# Mutating a minibinder against an RlpA family lipoprotein

The target was a septal ring lytic transglycosylase RlpA family lipoprotein from Nitriliruptoria.

Target sequence: MPRPGRQDNTGRGGSARVRGRRTACGTVFDPAELTLASRELKCGTRVRITGPTAASVDATVTDWAPAEWTGRRFDLSQATFESIHHLGAGVIDVTVTVRD

Starting binder sequence: GRYIGEYTNPKGFKIKYRINEPPRDLAPEDVVYVNFYIQLKRGDKIEPLDLSLNVEKSKKKKEIKEAIEFLKKAVDENLSKEEIEKTIEKIFSQ

Every structure and outcome here was predicted computationally, and none was checked by experiment.

## Variant 1: E29K

E29K was likely a setback. In the starting design, the first baseline, binder loop residue E29 lay against target R22, A24 and G26 and shared a backbone hydrogen bond with A24. The variant could not be placed reliably. Putting a positive charge beside the target's R22 may have caused repulsion.

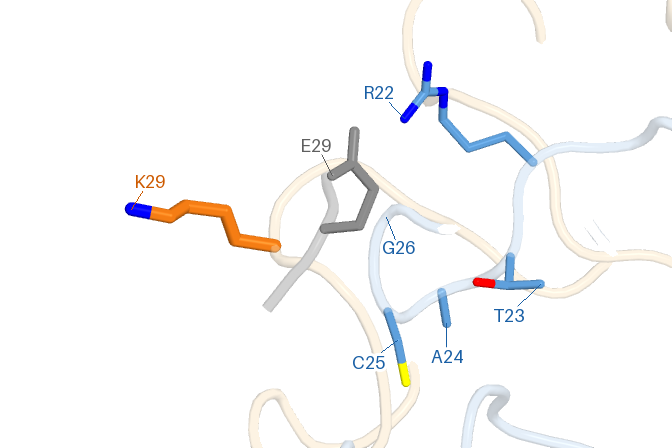
E29K overlaid on the earlier pose near target R22, A24 and G26, with the old side chain gray, the new one orange and target residues blue. Dashes in these pictures mark polar contacts in a single prediction; the text goes by what most predictions agree on, which may be fewer bonds.

## Variant 2: L26H, D50Y, E56I and E89K

When these four mutations went into the binder, predicted affinity fell sharply. Binder L26 had nestled against target E40, K42 and W64. Binder D50 had touched target W69, E56 had formed a salt bridge with target R22, and E89 had met target V18 and R19. No dependable pose emerged, and with so much chemistry altered, no single mutation could be blamed.

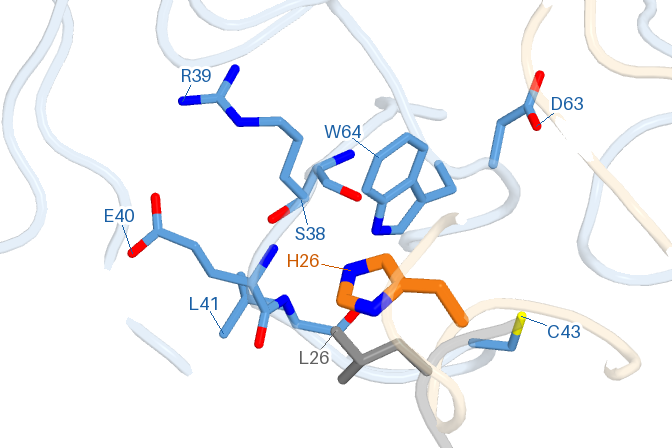
L26H overlaid on the earlier pose near target E40, C43 and W64.

## Variant 3: R18T, P22G, P28E and E29M

I'd call this set a predicted loser for binding. Binder R18, P22 and P28 had rested on target W69, W64 and C43, respectively, and E29 beside target R22. Replacing two rigid prolines might have loosened the binder's loop, but the pose was too uncertain to tell.

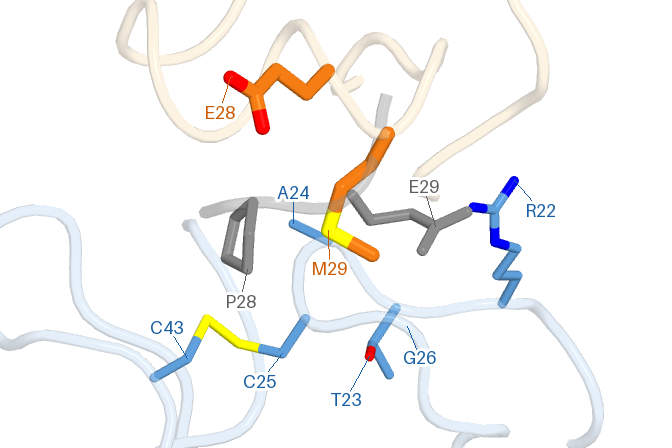
E29M and P28E near target R22, A24 and C43.

## Variant 4: A27D

Carrying A27D, the binder was impaired in predicted binding relative to the baseline. Its loop residue A27 had sat against target A24. A charged aspartate may have been a poor fit for that small nonpolar contact, though there was no trustworthy pose to confirm it.

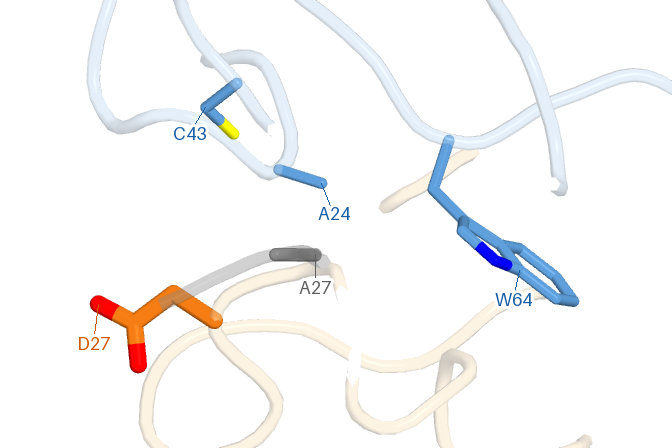
A27D overlaid on the earlier pose near target A24, C43 and W64.

## Variant 5: N20F, P22V, L26H and D50N

This combination was likely a step backward. Binder N20, P22 and L26 had all touched target W64, while D50 had touched target W69. Three contacts around one tryptophan were altered together, and the uncertain structure left the cause unresolved.

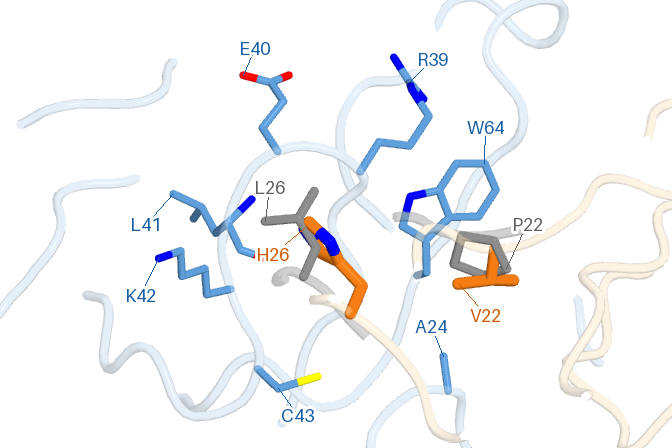
L26H and P22V near target E40, K42 and W64.

## Variant 6: L26A

With L26A in the binder, predicted affinity dropped steeply, and no reliable pose was found. Alanine is too short to span target E40, K42 and W64 as leucine had. This single mutation suggested that the loop depended on leucine's nonpolar bulk.

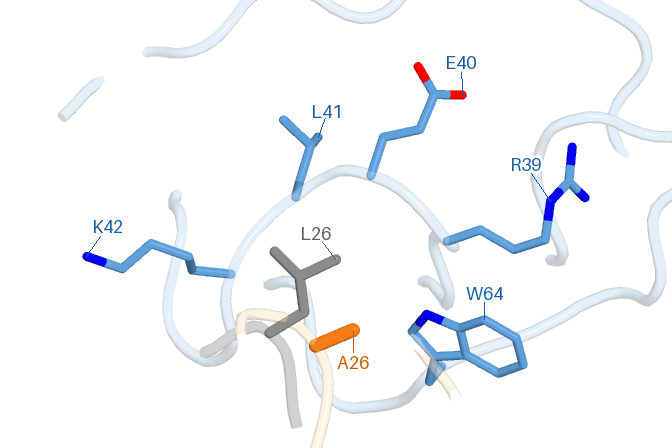
L26A overlaid on the earlier pose near target E40, K42 and W64.

## Variant 7: Y33F

I'd call Y33F a winner for predicted binding, and it became the baseline. On the binder's third strand, Y33 had covered target W64, A65, P66 and A67 and hydrogen-bonded to the A67 backbone. Phenylalanine gave up that bond but kept all the packing. Elsewhere, binder A27, L53 and E85 gained contacts with target W64, R19 and V18, respectively. The ring appeared to be what mattered on this nonpolar patch, and losing the hydroxyl may have let the binder settle better.

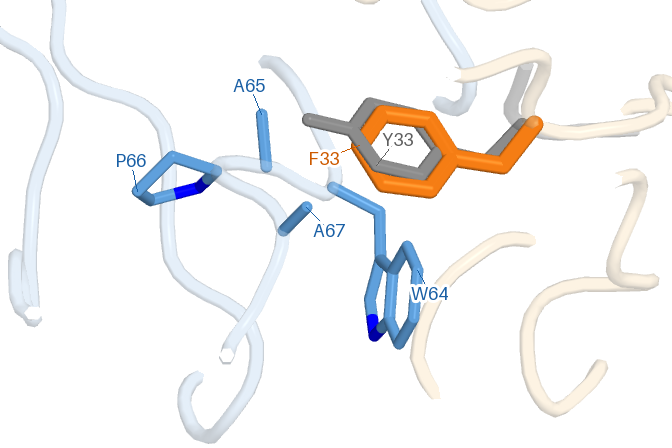
Y33F beside target W64, A65, P66 and A67.

## Variant 8: N20E

Carrying N20E, the binder improved in predicted binding, giving a new baseline. On its second strand, N20 had lacked a steady contact in the Y33F design. The longer, negative glutamate formed a salt bridge with target R39 and leaned on target W64. Binder N35 also gained a hydrogen bond to target W69, and D50 a salt bridge with target R72. These gains apparently outweighed the nearby like charge of target E68 and some lost contacts, including binder R18's salt bridge to it.

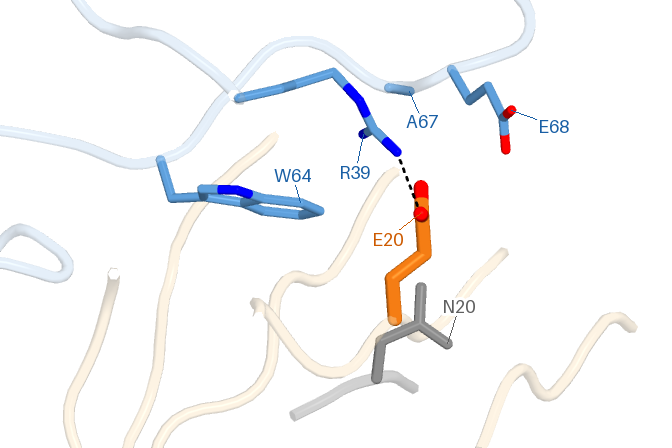
N20E near target R39, W64 and E68.

## Variant 9: N35H

N35H was likely a setback, so the baseline stood. On the binder's third strand, N35 had touched target A67 and hydrogen-bonded to W69. Histidine touched both but lost the bond, and binder D50's salt bridge with target R72 disappeared. In these surroundings, the ring's packing seemingly failed to replace the two polar interactions.

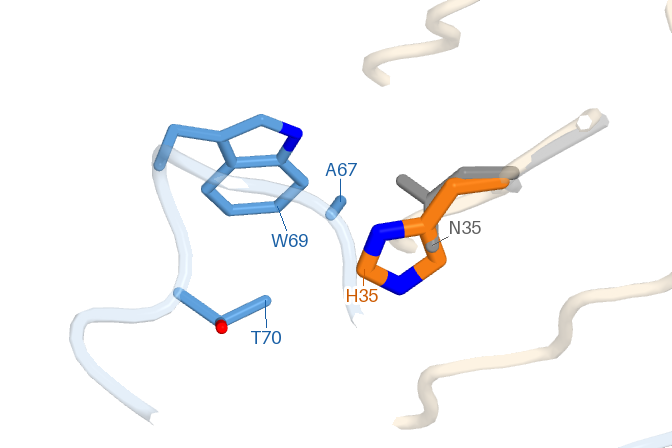
N35H near target A67, W69 and T70.

## Variant 10: F13L

When F13L went in, predicted affinity roughly held, and the mutation was not kept. Neither side chain at this second-strand position made steady contact with the target. Binder L51 and L53 picked up contacts along target V18, R19 and G20, without a clear benefit.

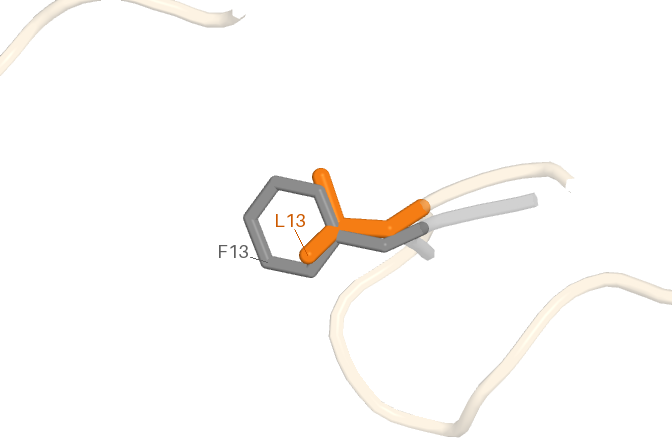
F13L, with no target residue close enough to draw.

## Variant 11: A27D

On the updated baseline, I'd call A27D a heavy loser for predicted binding. Binder A27 had only grazed target A24, and aspartate merely brushed A24 and C43. Such faint contacts did not explain so large a loss, but aspartate had now fared poorly in two backgrounds.

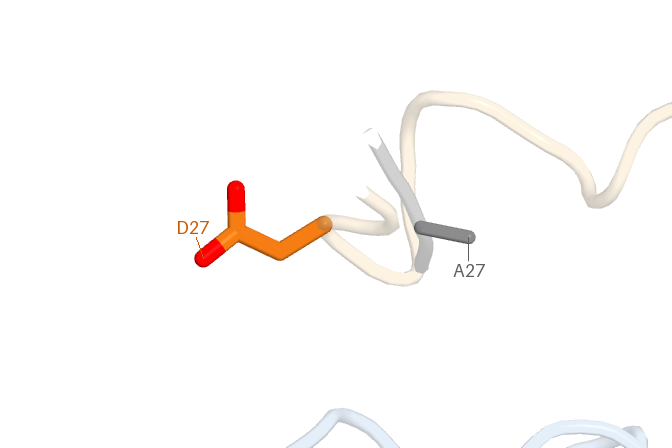
A27D with the old binder overlaid on the new pose and no target residue close enough to draw.

## Variant 12: L26V, V31A, P48W and F92I

Carrying these four mutations, the binder was severely impaired in predicted binding. Valine at binder position 26 kept target W64 but lost E40 and K42, and alanine at 31 lost target A24. Tryptophan at 48 found no steady partner where proline had skimmed target G13, while isoleucine at 92 preserved the contact with target R21. Binder K16 gained a contact with target W69. Shortening L26 was a plausible culprit, given L26A, but this variant did not isolate it.

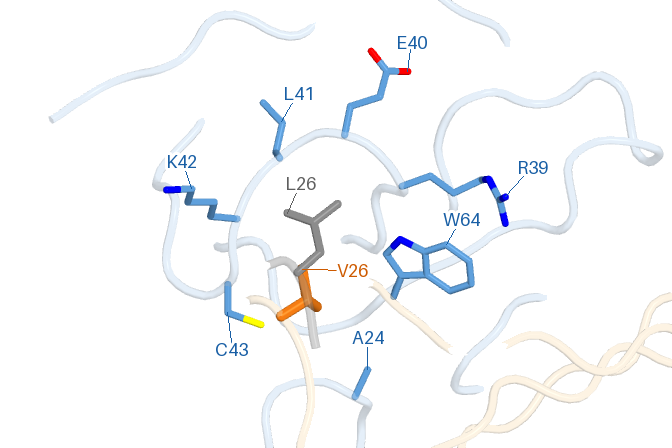
L26V near target E40, K42 and W64.

## Variant 13: R18V, N35H, V55T and E89L

This set was likely an improvement, and all four mutations entered the baseline. Binder R18 had lain on target W69, whereas valine only skimmed A67 and W69, and binder K16 now reached W69. Binder H35 exchanged asparagine's hydrogen bond to W69 for one to the target's A67 backbone, while packing against P66, A67 and W69.

On the binder's fourth strand, T55 hydrogen-bonded to target R21, which valine had hardly reached. On its second helix, L89 kept glutamate's contact with target V18 and added R21, whose long stem can suit a nonpolar partner.

No mutation could take sole credit. N35H had hurt the prediction alone, so its neighbors may have changed its fit, or the other mutations may have offset its cost.

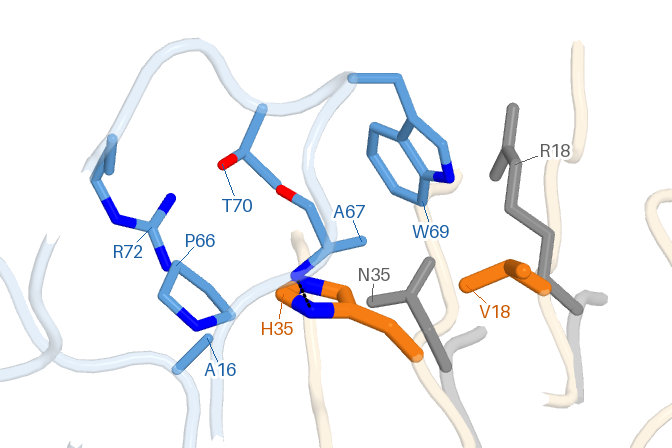
N35H and R18V near target P66, A67, W69 and R72.

## Variant 14: E20N

When E20N restored the binder's original asparagine, predicted affinity plunged. The contact with target W64 survived, but the salt bridge with target R39 did not. Together with N20E, this reversal pointed to the charge pair as a major contributor.

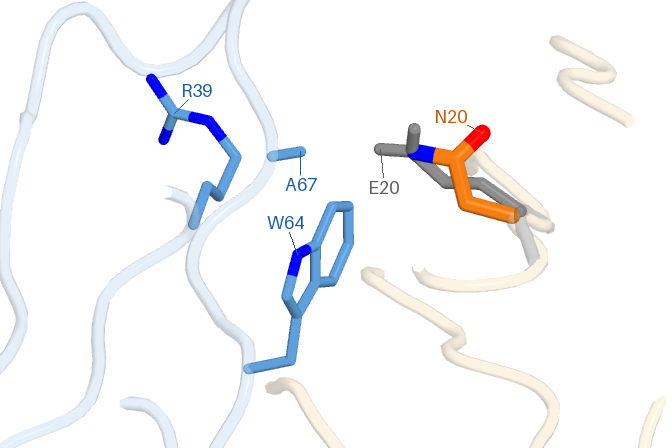
E20N near target R39, W64 and A67.

## Variant 15: V31S

I'd call V31S neutral for predicted binding, and the baseline stayed. Binder V31, on the third strand, had rested on target A24, which serine scarcely reached. The neighboring loop may have compensated: binder L26 lost target W64 but gained a backbone hydrogen bond with C43, while binder A27 and P28 met target A24 and C43, respectively.

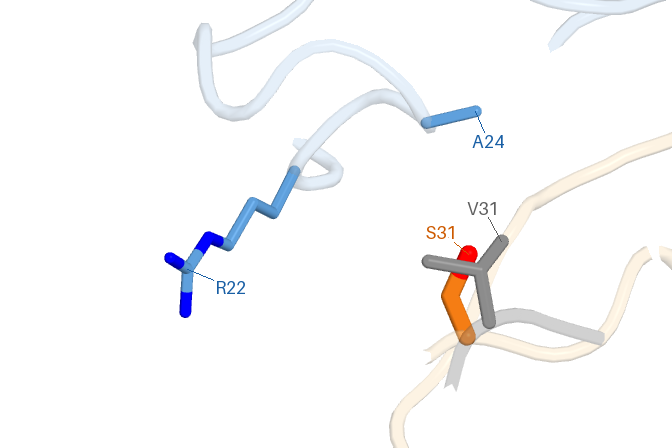
V31S near target R22 and A24.

## Variant 16: E56Q

Carrying E56Q, the binder was weaker than the baseline in predicted binding, so the mutation was dropped. On the fourth strand, binder E56 had formed a salt bridge with target R22. Glutamine, similar in size but uncharged, made no steady contact, and binder T55 lost its hydrogen bond to target R21. The charge probably helped hold this part of the strand against the target.

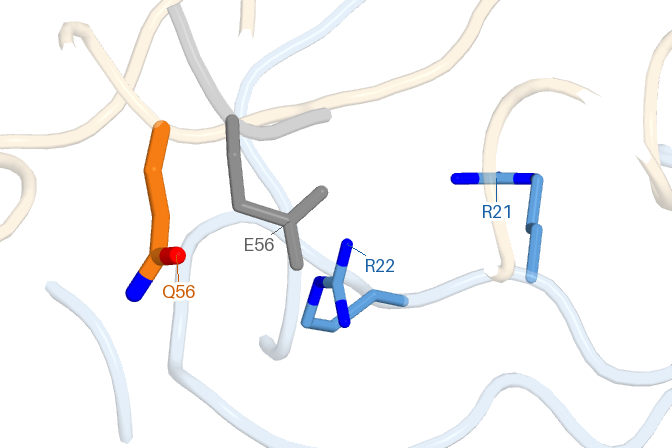
E56Q near target R21 and R22.

## The final design

The best design was variant 13, carrying R18V, N20E, Y33F, N35H, V55T and E89L. Its predicted binding was far better than the starting design's, and its interface was modelled with confidence.

Final binder sequence: GRYIGEYTNPKGFKIKYVIEEPPRDLAPEDVVFVHFYIQLKRGDKIEPLDLSLNTEKSKKKKEIKEAIEFLKKAVDENLSKEEIEKTILKIFSQ

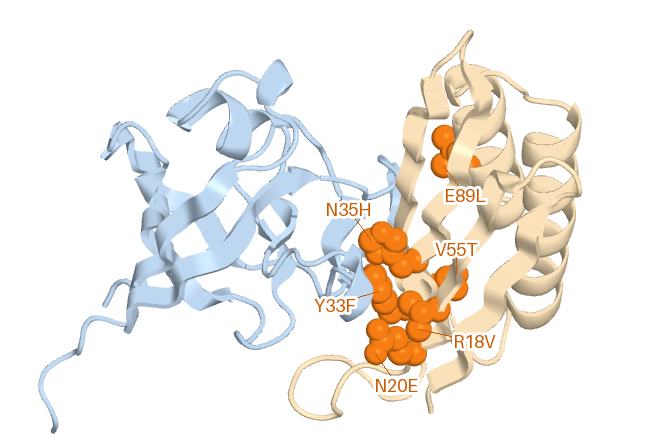
The final complex, with the target pale blue, the binder pale orange and side chains that differ from the start as orange spheres.

## What this target wants from a binder

The predictions favored nonpolar cover around target W64, with acidic partners for nearby arginines. The clearest preferences were binder E20 opposite target R39, E56 opposite target R22, leucine at 26 across target E40, K42 and W64, and phenylalanine at 33 over the target's W64–A67 stretch.

Other contacts in the best model were not individually shown to help. Binder P22 and P23 lay on target W64, and binder K16, H35 and Y37 surrounded target W69. Binder D50 paired with target R72, N54 and T55 hydrogen-bonded to target D63 and R21, and L89 and F92 covered R21. Binder positions 13 and 31 tolerated leucine and serine, respectively.

The predictions argued against neutralizing binder E20 or E56, shrinking L26, or placing aspartate at 27 or lysine at 29. They favored histidine at 35 only as part of a combination, so that choice is best judged with its accompanying mutations.